Side-chain swaps in a minibinder against a bacterial Pleckstrin homology domain protein

Our target is a bacterial Pleckstrin homology domain-containing protein from Turicibacter.

Target sequence: MSFMQKLSGNSVEIHPDKVDEKFKRILTSDEEIKFAFKSFRDYIVLTNKRLILSDVQGVTGSKVEYVNIPYHKISCFSLEAAGTVDLDVDFKIWVSGYGVIEKTIARGVNVTEVSKILAAYIC

Starting minibinder: PEFSDEDIEEMVRYFKENFDIEIDDEDAWVRFYYNDPDDEDKENSGIYELYYKDGEPRIRKIADAQ

Every structure and binding effect here is inferred by computation, not observed in an experiment.

We begin with two swaps, F19Y and Y34L. In the binder's first helix, Phe19 lies against target residues 10 to 12 and 38 to 40, while Tyr34, in its first strand, touches the target's Phe3 and Lys6. The predicted effect is positive, and this variant becomes our baseline, the design to beat. Tyr19 adds a hydrogen bond to the backbone of target Asn10, and Leu34 sits against target Lys6 and Leu7. The added hydroxyl may be useful, but we cannot separate the two swaps.

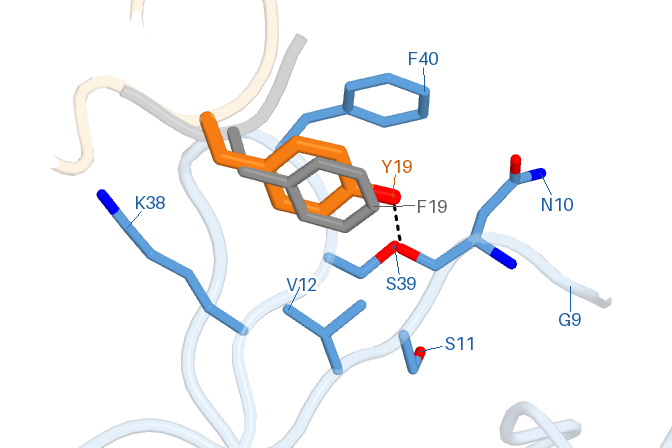
F19Y near target Asn10, Val12 and Lys38, with the old side chain in gray, the new one in orange and target residues in blue. Throughout, dashed lines are the polar contacts of just the one model drawn; the text goes by what most predictions agree on, which may be fewer bonds.

Next is R31L, in the first strand. The binder's Arg31 meets target Glu13 through both a backbone hydrogen bond and a salt bridge. Predicted affinity decreases, so arginine stays. Leucine keeps the backbone bond but cannot pair with a charge, and binder Trp29 loses its backbone bond to target His15. Either loss could contribute.

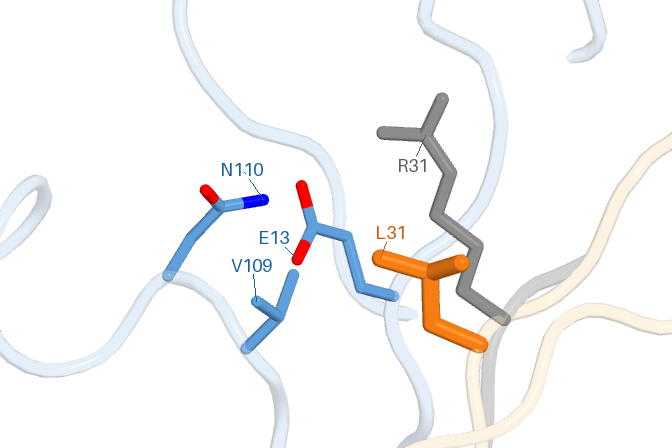
R31L beside target Glu13, Val109 and Asn110.

Now take two loop swaps, W29S and D36Q. Binder Trp29 spreads across target Glu13, Ile14 and His15, and binder Asp36 forms a salt bridge with target Lys6. The modelled interaction gets weaker, and we keep neither. Serine only grazes that stretch, glutamine touches Lys6 without the charge pairing, and binder Arg31 loses its salt bridge too. The cost may come from either site.

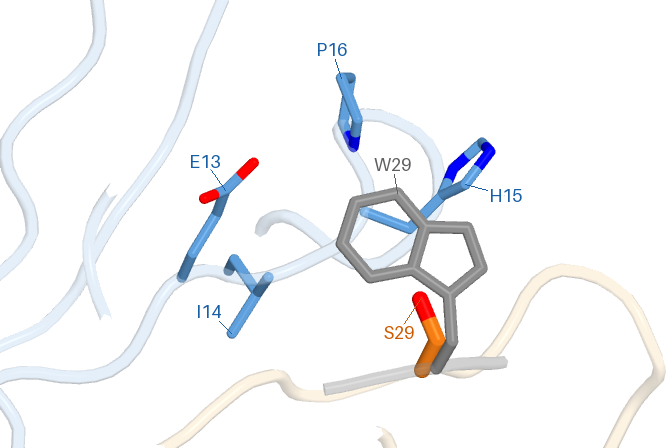
W29S alongside target Glu13, Ile14 and His15.

Another variant combines Y19L with N35D. Binder Tyr19 bonds to the target backbone at Asn10 and Lys38, while Asn35, in the binder's first strand, pairs with the backbone of target Lys6 and touches Leu87. Together the swaps are expected to hurt, and the baseline stands. Leucine keeps the Lys38 bond but has no hydroxyl for Asn10, and aspartate loses the Leu87 contact. Both are plausible causes.

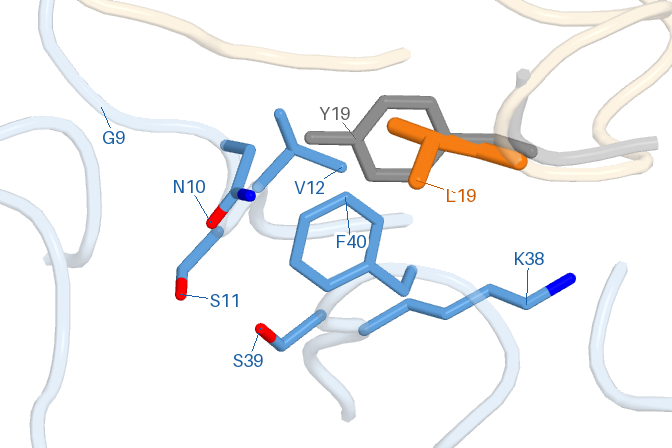
Y19L among target Asn10, Val12, Lys38 and Phe40.

What about Y33P? In the binder's first strand, Tyr33 makes a backbone hydrogen bond with target Ser8 and leans on Arg107. Predicted affinity increases, and proline joins the baseline. The backbone bond survives, and the ring rests against target Ser8 and Leu87. Binder Tyr14 and Phe15 also gain contact with target Phe3. Proline often disrupts strands because it lacks an amide hydrogen, but its carbonyl still accepts a bond, and here its rigidity may hold a suitable shape.

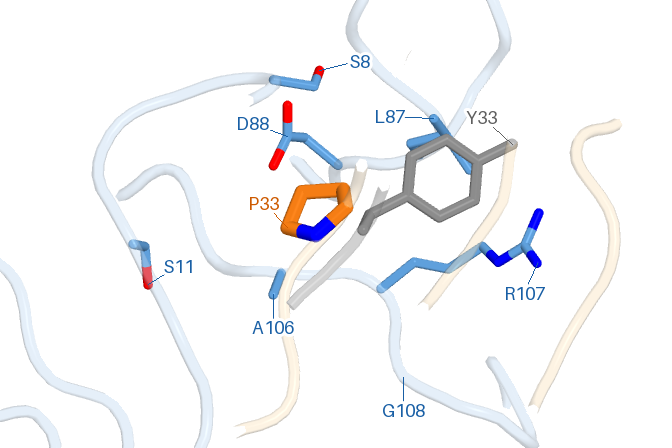
Y33P with target Ser8, Leu87 and Arg107.

With I21R we move to the loop after the binder's helix, where Ile21 contacts target Ile14 and Lys38. The modelled interaction gets much weaker, so we keep isoleucine. Arginine hydrogen-bonds to target Tyr43 and the Lys18 backbone, but the Ile14 contact disappears, as does binder Tyr19's bond to Lys38. The new polar bonds apparently cannot repay lost hydrophobic packing and a positive charge beside a lysine.

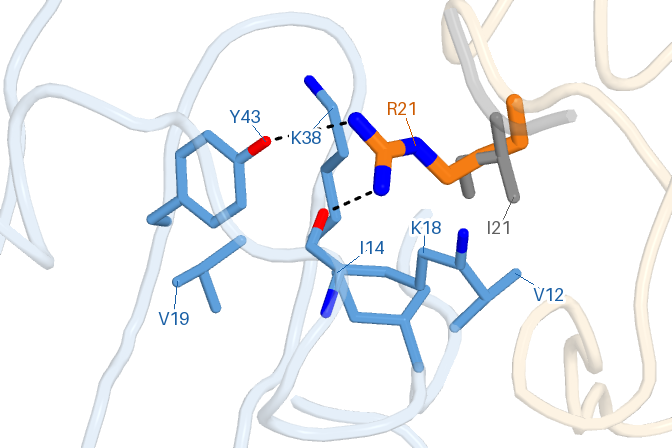
I21R near target Ile14, Lys18, Lys38 and Tyr43.

D7E lengthens an acidic side chain in the binder's helix by one carbon. In the baseline, Asp7 has no consistent contact with the target. The predicted effect is strongly negative, and the swap is dropped. The variant cannot be placed reliably on the target, and the contacts do not explain why.

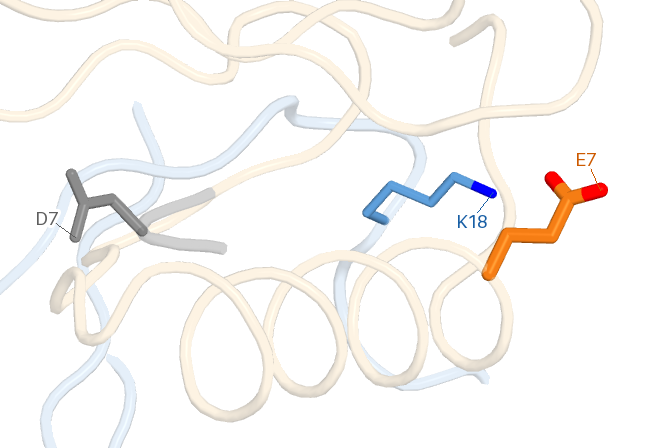
D7E laid onto the baseline's pose, with target Lys18.

In the binder's third strand we have I62L, where Ile62 likewise lacks a regular partner on the target. Predicted affinity is essentially unchanged, and the baseline stays as it is. Leucine does reach target Val109, but that contact seems to add little.

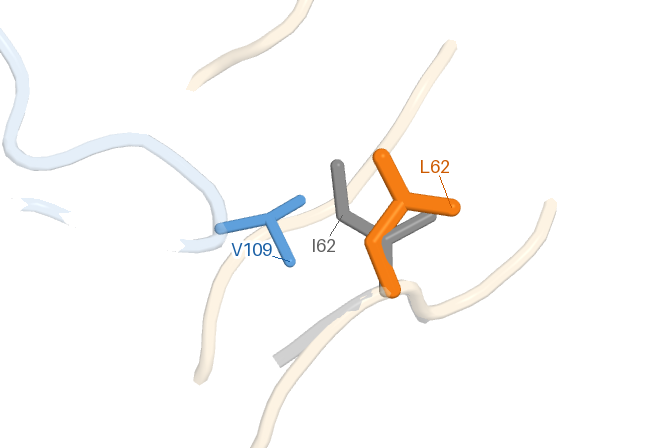
I62L next to target Val109.

F32Y and P33R change neighbours in the first strand. Binder Phe32 touches the target's hydrophobic Phe3, Leu7 and Val12, and binder Pro33 rests on target Ser8 and Leu87. This pair is expected to hurt considerably, and is set aside. Tyrosine retains only Leu7, while arginine keeps the Ser8 backbone bond but lies against target Arg107 and Gly108. A hydroxyl in a greasy patch, adjacent positive charges or lost rigidity could each be responsible.

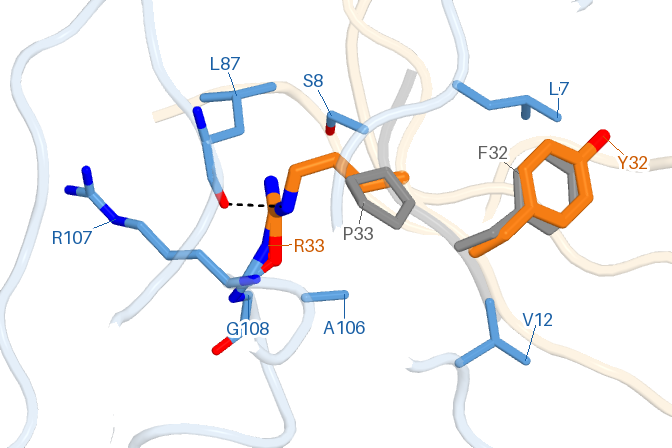
F32Y and P33R with target Leu7, Ser8, Val12 and Arg107.

We return to binder Arg31 with R31V. In the present baseline, the arginine lies along target Glu13 and pairs with its backbone. Predicted affinity decreases sharply, and we leave valine behind. No dependable bound arrangement emerges, so we have no new contacts to read. Since leucine also fares poorly, a long, positive side chain may best suit the glutamate.

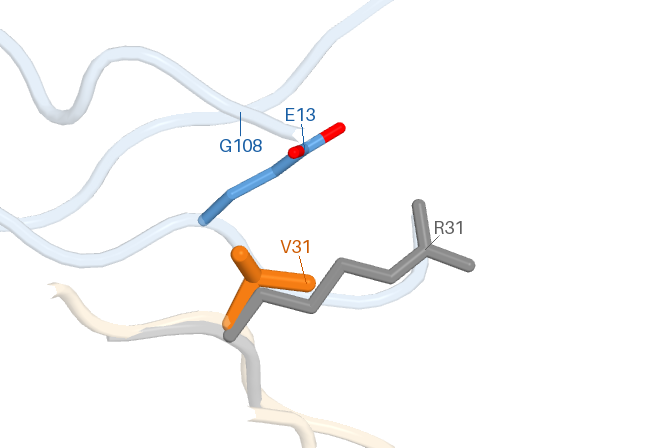
R31V overlaid on the baseline's pose, beside target Glu13 and Gly108.

Here is W29S by itself. Binder Trp29 covers target Glu13 through His15 and makes a backbone bond with His15. The modelled interaction gets weaker, so tryptophan remains. Serine preserves the bond but gives up the packing, which suggests that the large ring contributes in its own right.

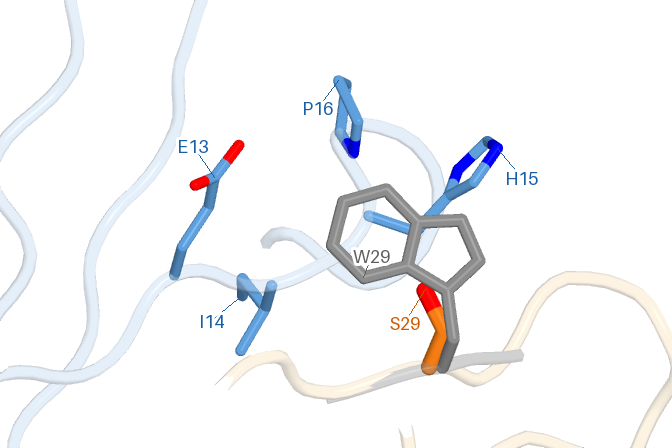
W29S facing target residues Glu13 through Pro16.

Y19T puts a small, branched residue in the helix, where binder Tyr19 spans target Asn10, Val12 and Lys38 through Phe40. The predicted effect is negative, and we stay with tyrosine. Threonine holds on to Lys38 alone. It too has a hydroxyl, but is probably too short to reach Asn10 or cover the same surface.

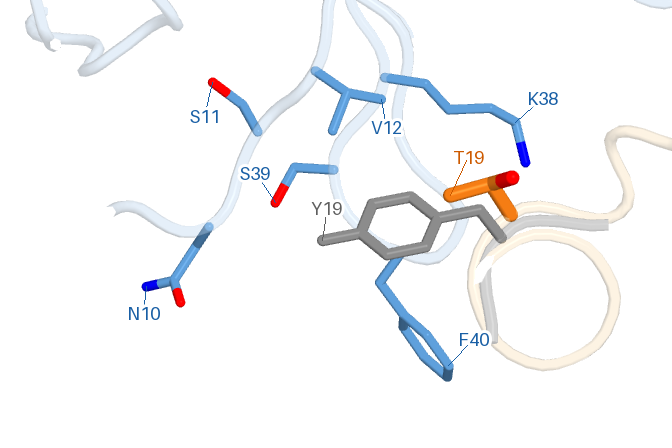
Y19T near target Asn10, Val12, Lys38 and Phe40.

Consider W29T together with N35D. Binder Trp29 lies over target Glu13 through His15, and binder Asn35 now touches target Val85 while pairing with the Lys6 backbone. We see a large decrease in predicted affinity, and neither swap is retained. Both new residues merely brush the target, and both backbone bonds are gone. Loosening both ends of the strand at once may explain the size of the effect.

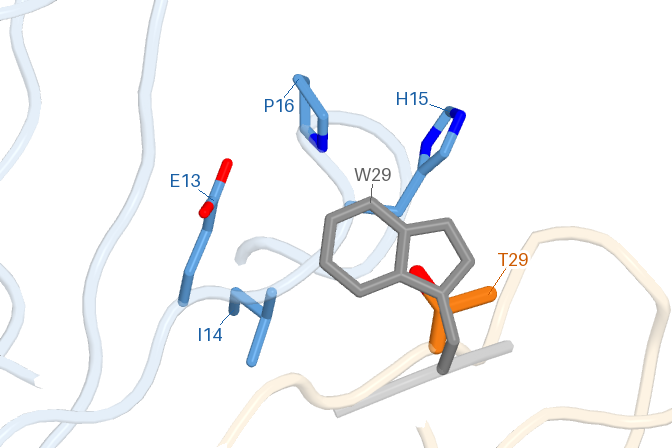
W29T beside target Glu13, Ile14 and His15.

The swap V30K changes a first-strand residue, binder Val30, that sits against target Val12 and Ile14. It is expected to hurt badly, and valine stays. The prediction settles on no trustworthy complex. A reasonable guess is that lysine's charge is costly to bury against two hydrophobic side chains.

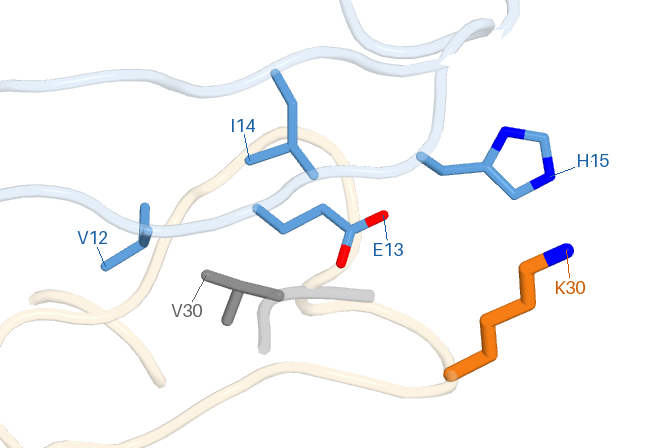
V30K superimposed on the baseline's pose, with target Val12 and Ile14.

W29H offers a different aromatic ring where binder Trp29 meets target Glu13, Ile14 and His15. Predicted affinity decreases, leaving the baseline in place. Histidine keeps the backbone bond and the packing with His15, but no longer covers the other two residues. As with serine, the likely shortfall is surface area.

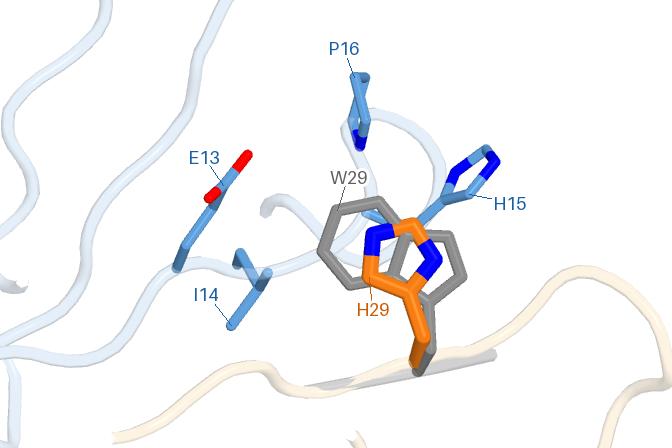
W29H alongside target residues Glu13 through Pro16.

Now we pair R31S with G46M. Binder Arg31 runs along target Glu13, while Gly46, in the binder's second strand, only skims target Leu87. The modelled interaction gets far weaker, and both swaps are discarded. Serine keeps just the backbone bond, and methionine finds no lasting target partner. Further off, binder Asp36 loses its salt bridge to target Lys6, and binder Pro37 leaves target Met1. This fits a preference for arginine at 31, though added bulk at 46 could also matter.

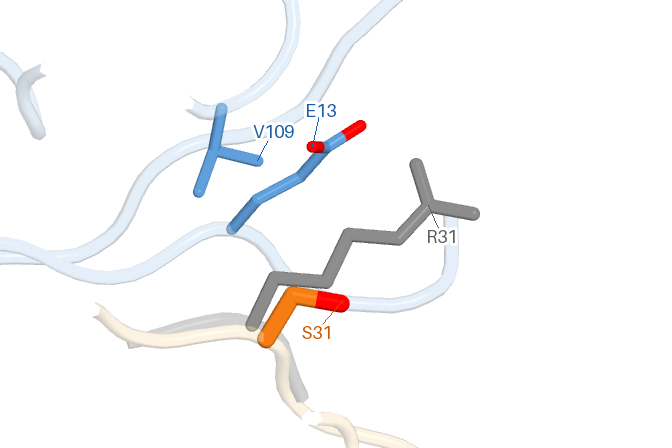
R31S with target Glu13 and Val109.

Back in the helix, F15S replaces binder Phe15, which touches target Phe3 and Val12. Its predicted effect is large and negative, so phenylalanine is kept. Serine makes no sustained target contact, binder Tyr14 leaves target Phe3, and binder Tyr19 loses its bond to target Asn10. The ring probably helps seat the helix as well as supplying hydrophobic surface.

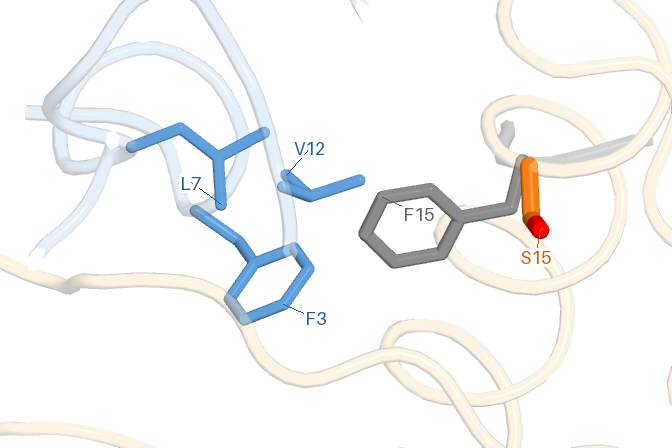
F15S near target Phe3, Leu7 and Val12.

F32M brings a flexible side chain to the first strand, where binder Phe32 contacts target Phe3, Leu7 and Val12. The modelled interaction gets stronger, and methionine is carried forward. It keeps Phe3 and Leu7 but not Val12, and binder Val30 loses target Ile14, so the contacts alone do not explain the gain. Perhaps a pliable, nonpolar chain fits this patch with less strain.

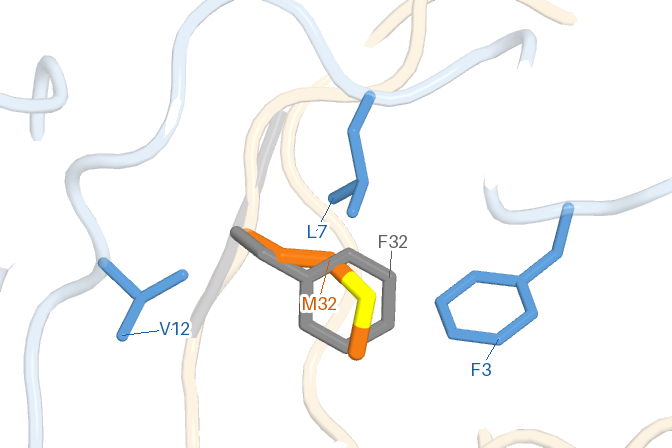
F32M among target Phe3, Leu7 and Val12.

That variant is the best of the series. It carries F19Y, F32M, Y33P and Y34L, its interface is modelled with confidence, and its predicted binding is far better than that of the starting design.

Final sequence: PEFSDEDIEEMVRYFKENYDIEIDDEDAWVRMPLNDPDDEDKENSGIYELYYKDGEPRIRKIADAQ

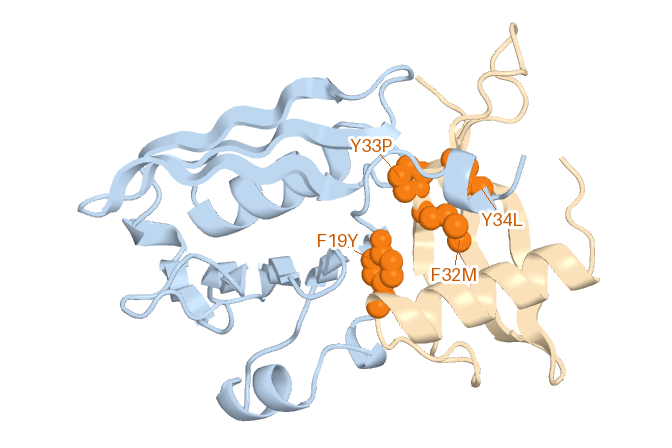
The whole final complex, with the target in pale blue, the binder in pale orange and side chains that differ from the start as orange spheres.

So what does this target want? The predictions favor a binder whose residues 29, 31, 33 and 35 pair with the target backbone at His15, Glu13, Ser8 and Lys6, respectively. Along that stretch of the binder, they prefer a broad tryptophan at 29, a nonpolar valine at 30, arginine at 31 opposite the glutamate, and a compact proline at 33.

Against the target's hydrophobic Phe3, Leu7 and Val12, they favor binder Phe15 and Met32, and they prefer isoleucine to arginine at binder position 21. Tyrosine at 19 offers both a ring and a far-reaching hydroxyl, although its gain over the start is shared with leucine at 34. Binder Asn35 and Asp36 look worth keeping beside target Lys6, on evidence from paired swaps only.

The predictions argue against shrinking binder positions 15, 19, 29 or 31, and against placing a positive charge at 21 or 30. They also favor leaving binder Asp7 alone, since even a conservative swap at a position without a stable target contact can carry a large predicted cost.